The target is the ubiquinone/menaquinone biosynthesis C-methyltransferase UbiE.

Target sequence: MHNYKHRQIKKQEIKEKYSRFARWYDAVEAIPEMLGLKKLRKRLVEKASGMVLETAVGTGKNLIYYSRDCDITVSDFCFPMLEVAVKKAKRLGLKARFVISDTENLAFCSGSFDTVVDSFGLCTFYDPIAALKEMGRVCNPNGRILLLEHGRSSREWLGRWQDLRADKHERQFGCRWNLEPPKLVAQSGLKVLSIQTTFFGIFYLIEAAPVIENKT

Starting minibinder sequence: SAAKEADFKELANYINAGLERARRKGDDSEEVRRLRRKYEELLALYRKGEVTDKVLVEAFEALMKLMMR

A model of the two together, with the target as the first chain:
């Protein structure tokens, strides 16, 4: 299944699933250590600098890794998730701004950030291309968009298995796990600078940049 | 094939790490026993050159069930 333009569930239903799973989300947090996610999150964030926006912050698993020199704003569509991130920032002594915002229509001016960071948000967006376009819009022309996403495995035996179960998985969790992140990034008009994959090609670490439009 | 060899090696590495972590914690759950059984099946087929996509998926599923329980 290579059609990335529609979801089986509506945007409001995604919000409801997040609200339902907030407590479960905390319980799952510790499991991914064998997957090397701590190391991947460190690599994701190490390139962040200046004015930073993290979209779809969730429970704030990246917060500990940001340089103290970063001026950090975090956003999430889901208020219960953002509340968890706020508490985590307080425990870390991290000064950050917290904004409820829909990544598909960000409440920020164009060119406001030097770095835009998203981790594991792409599969939860109703329109991931619209979300990526908004990330590009709010990123300054010389800035970077840093993504850590899961998607369709590059190993066909596993990718086909993901395709067969994608509808059921989405209905249960609100997450579309067989997206192809590099393709979506390119389709959004962003320039892909690098792609690295791990864990059978399921985890994608992508660096991208906004394309400078011809002006004057 | 070289592609199946690489996939087997990567999956075996994750499975062995998961089983070792379970051993250290004294975890003798159904998920651990199932993963060990699926890995033994995968290894036996690998030795005979008979690894299929189906067997790789089954072992992967057992690994994920342990990791995500």
């Amino acid at each position: 299944m290579h059609n990335y333009k529609h979801r089986q569930i509506k945007k409001q239903e995604i919000k409801e699933k997040y609200s339902r799973f907030a407590r479960w989300y905390d319980a799952v947090e510790a499991i991914p250590e064998m997957l090397g996610l701590k190391k991947l999150r460190k690599r994701l964030v190490e390139k962040a600098s200046g004015m930073v926006l993290e979209t779809a912050v969730g429970t704030g698993k990246n917060l500990i890794y940001y340089s103290r020199d970063c001026d950090i704003t975090v956003s999430d569509f889901c208020f219960p998730m953002l509340e968890v991130a706020v508490k985590k920032a307080k425990r870390l002594g991290l000064k950050a701004r917290f904004v409820i915002s829909d990544t598909e229509n960000l409440a920020f001016c164009s060119g406001s950030f030097d770095t835009v960071v998203d981790s594991f948000g792409l599969c939860t967006f109703y329109d991931p291309i619209a979300a990526l376009k908004e990330m590009g819009r709010v990123c300054n022309p010389n800035g970077r968009i840093l993504l850590l996403e899961h998607g369709r495995s590059s190993r066909e035996w596993l990718g086909r298995w993901q395709d067969l179960r994608a509808d059921k998985h989405e209905r249960q969790f609100g997450c579309r796990w067989n997206l192809e992140p590099p393709k979506l990034v390119a389709q959004s008009g962003l320039k892909v600078l690098s792609i690295q994959t791990t864990f059978f090609g399921i985890f994608y670490l992508i660096e991208a940049a906004p394309v400078i439009e011809n002006k004057t | 094939s070289a592609a199946k060899e690489a996939d087997f090696k990567e999956l075996a590495n994750y499975i062995n790490a998961g089983l070792e972590r379970a051993r250290r914690k004294g975890d003798d759950s159904e998920e651990v026993r199932r993963l060990r059984r699926k890995y033994e099946e995968l290894l036996a087929l690998y030795r005979k050159g008979e690894v299929t996509d189906k067997v790789l998926v089954e072992a992967f599923e057992a690994l994920m069930k342990l990791m995500m329980r």

Every structure and binding outcome described here is a computational prediction, and none comes from an assay.

The first design makes the replacement Phe60Leu in the starting binder, which serves as the parent, and is predicted to impair binding severely. Phe60 sits on the binder's third helix, against the target's Trp157, Leu158, Phe199 and Phe200. Leucine touches the same residues, so the identity of the partners does not explain the loss. A plausible reading is that a branched aliphatic side chain fits this largely aromatic patch less well than a flat ring does. The parent keeps Phe60.

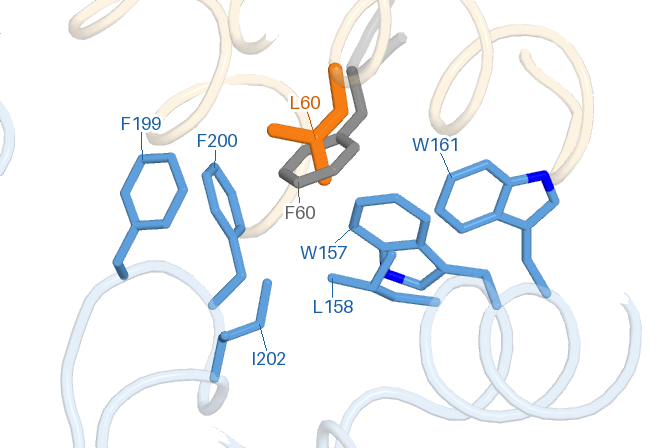
Phe60Leu is shown near the target's Trp157, Leu158, Phe199 and Phe200, with the old side chain in gray, the new one in orange and target residues in blue. Only one of the repeated predictions is pictured each time, with dashes for its possible hydrogen bonds; the text goes by what most predictions agree on, which may be fewer bonds.

With Met67Val, computed binding stays about level. Near the end of the third helix, methionine rests against the target's Met34 and Leu35, and the shorter valine reaches both as well. This hydrophobic contact apparently does not need methionine's length or flexibility. With nothing gained, the replacement is not kept.

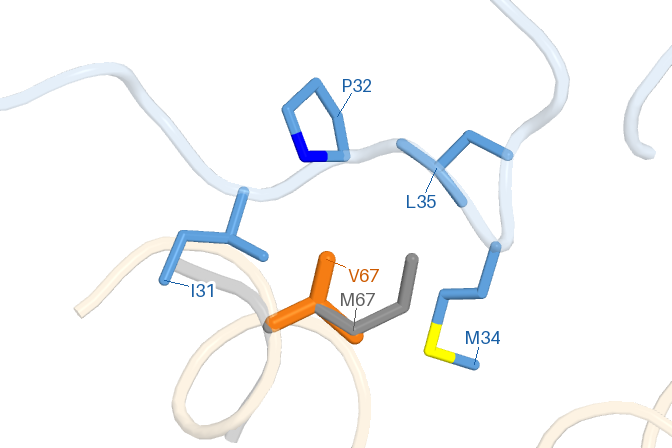
Met67Val is shown with the target's Ile31, Pro32, Met34 and Leu35.

Phe60Ile is expected to reduce affinity sharply. Isoleucine stays in touch with the target's Leu158, Phe199 and Phe200 but loses Trp157, and the binder shifts its position. Hydrogen bonds from the binder's Glu10 to the backbone of target Phe200, and from its Glu61 to target Trp161, disappear. New contacts elsewhere, such as binder Met64 with target Trp177, do not compensate. As with leucine, hydrophobicity alone seems insufficient at position 60, and phenylalanine stays.

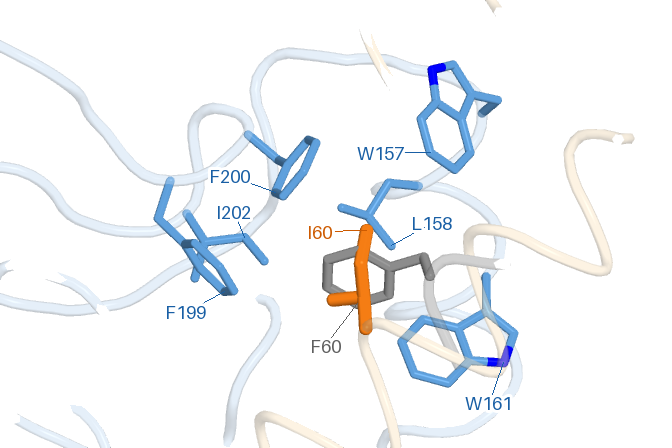
Phe60Ile is shown among the target's Trp157, Leu158, Trp161, Phe199 and Phe200.

The design carrying Asp7Tyr is inferior by the score. Asp7, on the binder's first helix, forms a salt bridge with the target's Arg155 and a hydrogen bond with Trp157. Tyrosine lies against both residues but makes neither polar interaction, and the binder's Val57 and Phe60 lose touch with target Trp157 and Phe199, respectively. A small carboxylate probably suits this spot because it can both pair with the arginine and accept a hydrogen bond. Asp7 is retained.

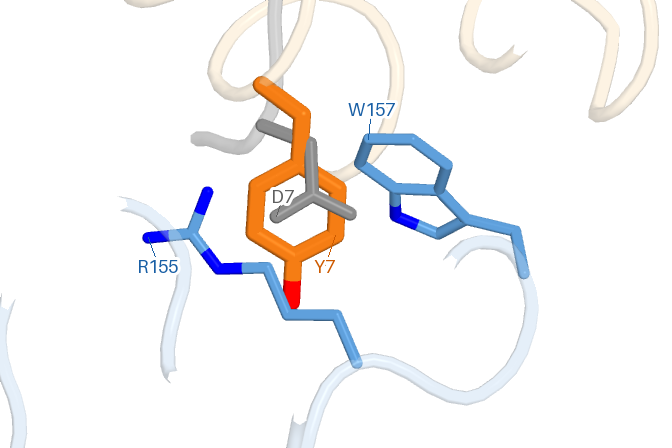
Asp7Tyr is shown beside the target's Arg155 and Trp157.

Phe60His leaves predicted binding essentially unchanged. Histidine keeps contact with the target's Trp157 and Leu158 and reaches Trp161, while giving up Phe199 and Phe200. On the first helix, the binder's Leu11 gains contact with target Trp157, and Glu10 loses its salt bridge to target Arg155. Histidine is more polar than leucine or isoleucine yet fares much better than either, which suggests that a flat aromatic ring matters more here than hydrophobicity. The parent is unchanged.

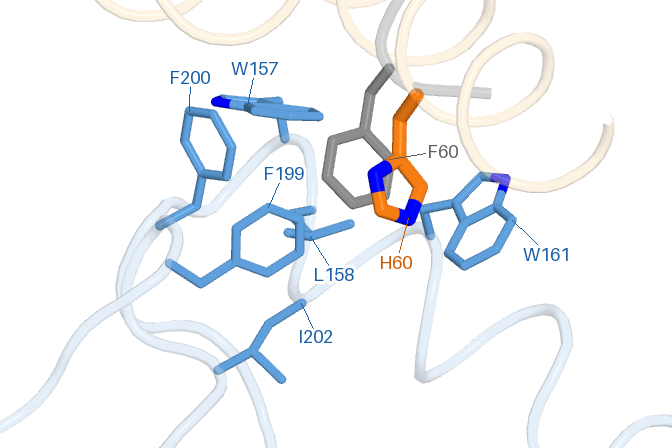
Phe60His is shown with the target's Trp157, Leu158, Trp161, Phe199 and Phe200.

Computed binding goes down steeply with Leu11Glu. In the parent, Leu11 on the first helix lies against the target's Phe200. The variant has no reliably predicted arrangement on the target, so its contacts cannot be read. A likely cause is that a charged group, which is costly to strip of water, now occupies a nonpolar contact site. The replacement is discarded.

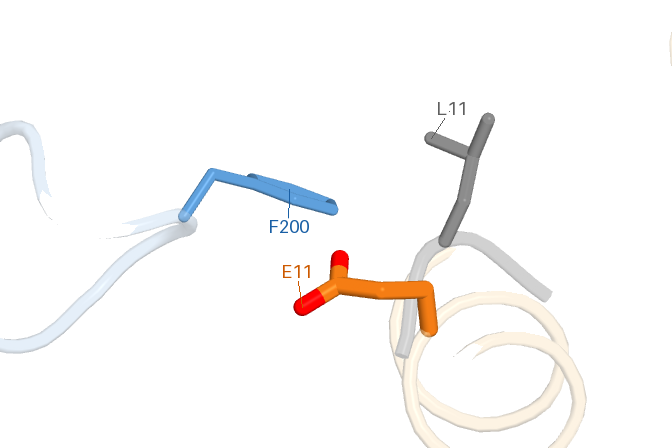
Leu11Glu is shown near the target's Phe200, with the variant laid onto the parent's pose.

Phe60Glu is predicted to diminish binding greatly. Here too, no trustworthy model of the complex emerges. Glutamate removes the ring and would bring a negative charge among the target's Trp157, Leu158, Phe199 and Phe200, none of which can neutralize it. Either change could account for the result, and Phe60 remains.

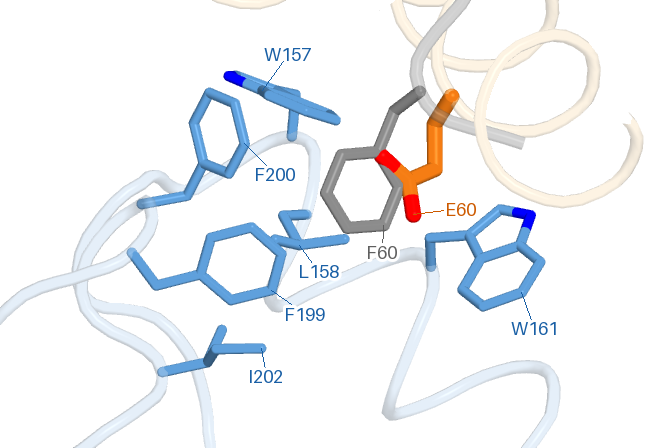
Phe60Glu is shown with the target's Trp157, Leu158, Phe199 and Phe200.

Gly18Leu is expected to enhance affinity. Glycine, on the first helix, only grazes the target's Met34, whereas leucine makes a proper nonpolar contact with it. The binder's Leu11 and Leu63 also gain contacts with target Trp157 and Phe199, respectively, while some others are lost, including the hydrogen bond from binder Glu10 to the target backbone. The benefit could come from having a side chain at the interface, or from removing glycine, whose flexibility tends to destabilize helices. This design becomes the parent.

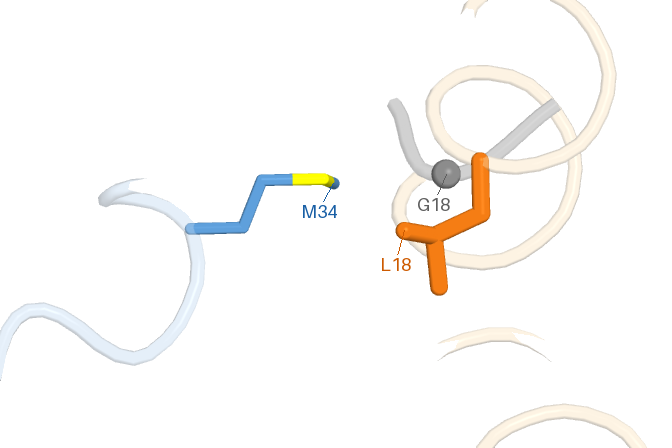
Gly18Leu is shown next to the target's Met34.

In the new parent, Asp53Gly is predicted to impair binding. Asp53, early in the third helix, leans on the target's Trp157 and forms a salt bridge with Arg160. Glycine loses the salt bridge and has only a faint contact with the tryptophan. The missing charge pair is a reasonable explanation, although reduced packing and a more flexible helix may contribute. Asp53 stays.

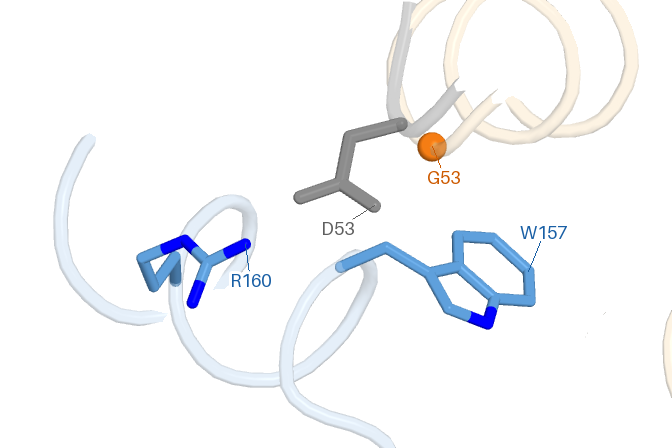
Asp53Gly is shown with the target's Trp157 and Arg160.

Met68Glu is neither superior nor inferior by the score. In this parent, the binder's next-to-last residue just brushes the target's Ile31, and glutamate does the same. Compare positions 11 and 60, where glutamate is very costly: the charge is probably tolerated here because it can remain in water at the edge of the interface. The replacement is not adopted.

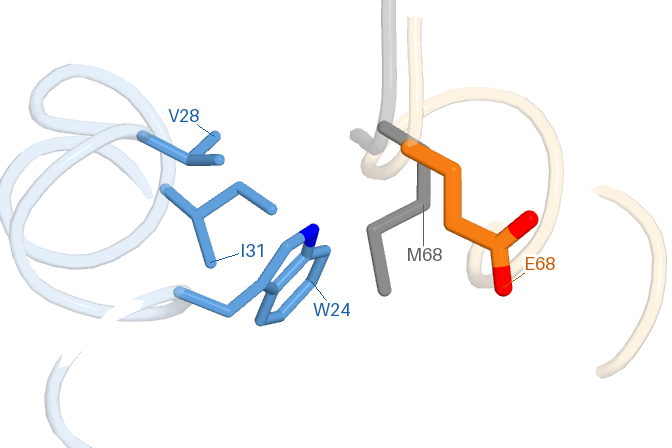
Met68Glu is shown near the target's Trp24, Val28 and Ile31.

Phe60Trp is predicted to boost binding. In the current parent, Phe60 touches the target's Trp157, Leu158, Trp161 and Phe199. Tryptophan keeps all of these and extends to Phe200 and Ile202. Farther away, the binder's Ala17 and Arg21 pick up contacts with target Glu33, while its Leu63 parts from target Phe199 and its Met67 from target Leu35. The larger indole ring appears to fill the patch more completely while keeping the flat aromatic shape shared by phenylalanine and histidine. The parent now carries Gly18Leu+Phe60Trp.

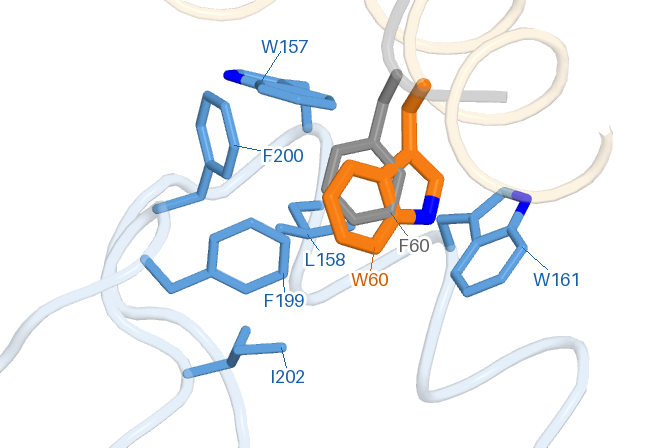
Phe60Trp is shown among the target's Trp157, Leu158, Trp161, Phe199, Phe200 and Ile202.

With Leu11His, computed binding goes down a long way. Leu11 now contacts both Trp157 and Phe200 of the target. Histidine touches them too, but the binder moves, and contacts farther along the first helix are lost: Ala17 with target Glu33, Arg21 with target Ile31, and the salt bridge from Arg24 to target Glu33. Together with the glutamate result, this suggests that position 11 needs a nonpolar side chain. Histidine's acceptability at position 60 does not transfer to this site, and Leu11 is kept.

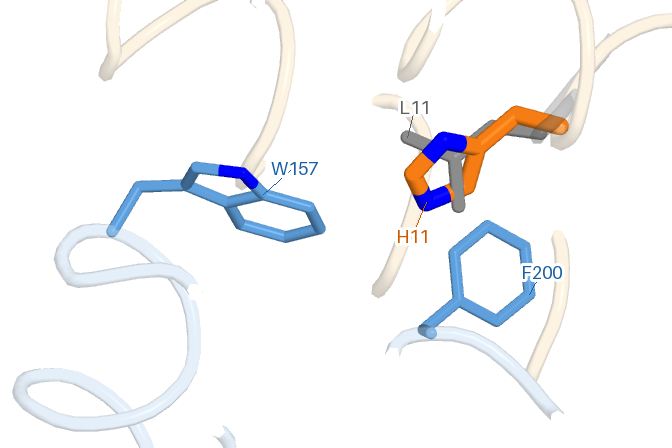
Leu11His is shown with the target's Trp157 and Phe200.

Glu10Asp makes little difference to predicted affinity. The binder's Glu10 forms a salt bridge with the target's Arg155 and lies against Phe200. Aspartate, one carbon shorter, keeps the Phe200 contact but loses the bridge, and a salt bridge between binder Arg21 and target Glu33 also goes. These charge pairs seem dispensable, perhaps in part because binder Asp7 also engages Arg155. The parent keeps Glu10.

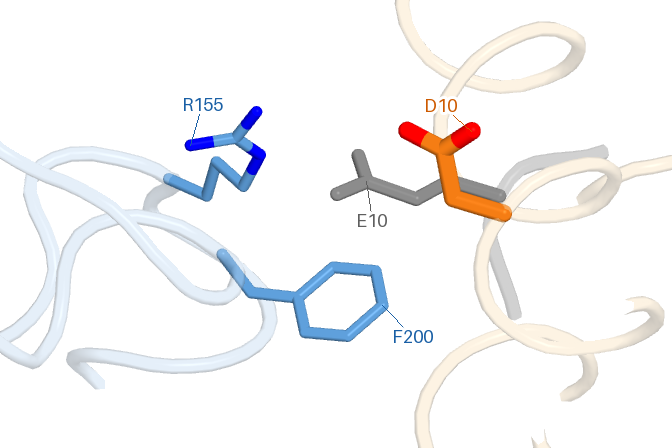
Glu10Asp is shown beside the target's Arg155 and Phe200.

The Leu63Asp design is far inferior by the score. Leu63 sits one helical turn beyond Trp60 and contacts the target's Phe200, whereas aspartate makes no consistent contact with the target. The binder's Ala17 and Arg21 also lose touch with target Glu33, although its Leu18 and Met67 gain contacts with target Met34 and Leu35, respectively. The likely problem is a short, charged side chain where the aromatic patch needs nonpolar cover, and aspartate is also a poor helix former. Leu63 is retained.

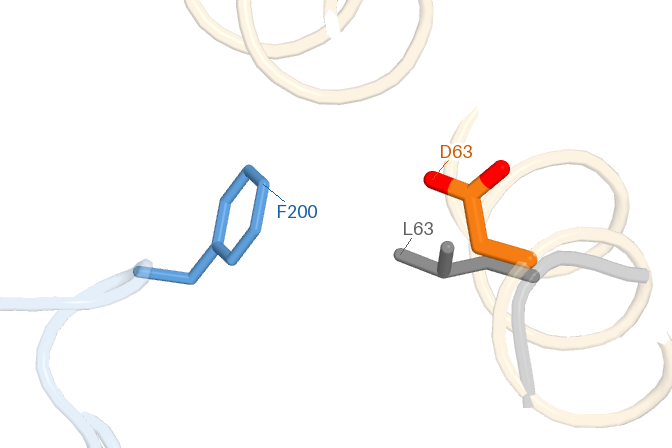
Leu63Asp is shown near the target's Phe200.

Leu18Ala leaves computed binding about where it was. In this parent, Leu18 lies against the target's Glu33, which alanine hardly reaches. The binder's Tyr14 and Met67 take up contacts with Glu33 as its Ala17 and Arg21 lose theirs. Leucine's bulk therefore seems unnecessary, at least with Trp60 present. The earlier gain may owe much to replacing glycine with a helix-favoring residue, though alanine and glycine are never compared directly. Leu18 stays.

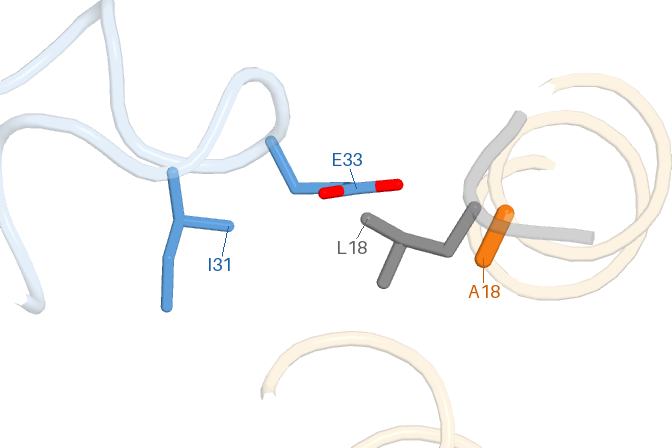
Leu18Ala is shown with the target's Ile31 and Glu33.

The best design overall is Gly18Leu+Phe60Trp, which has a confidently modelled interface and is predicted to bind far better than the starting binder.

Final sequence: SAAKEADFKELANYINALLERARRKGDDSEEVRRLRRKYEELLALYRKGEVTDKVLVEAWEALMKLMMR

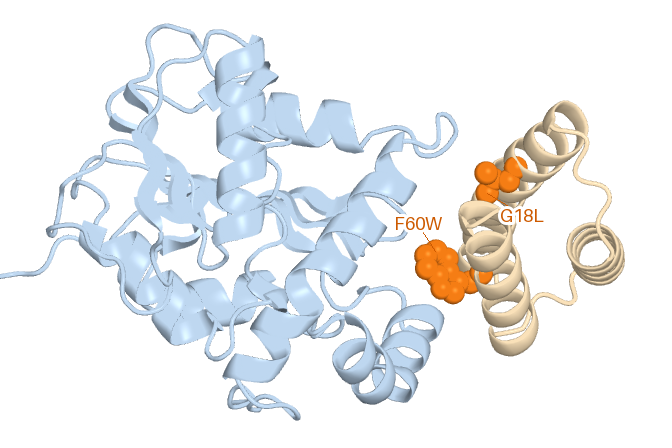
The whole final complex is shown with the target in pale blue, the binder in pale orange and the side chains that differ from the start as orange spheres.

The predictions favor a binder that covers the target's hydrophobic patch of Trp157, Leu158, Trp161, Phe199, Phe200 and Ile202. Binder position 60 is central and does best with an aromatic ring: tryptophan leads, phenylalanine and histidine are comparable, and leucine, isoleucine and glutamate should be avoided. Binder positions 11 and 63 favor nonpolar side chains, with leucine far preferable to glutamate or histidine at 11 and to aspartate at 63.

Around this patch, the predictions favor keeping the binder's Asp7 and Asp53 paired with the target's Arg155 and Arg160, respectively. Binder Tyr14, against target Phe199 and Phe200, and binder Glu61, against target Trp161 and Arg165, also belong to the modelled interface, but their importance is untested. Binder position 18 favors a helix-forming residue such as leucine or alanine, and glycine is best avoided there. Positions 10, 67 and 68 are more forgiving, accepting aspartate, valine and glutamate, respectively, with little change in predicted binding.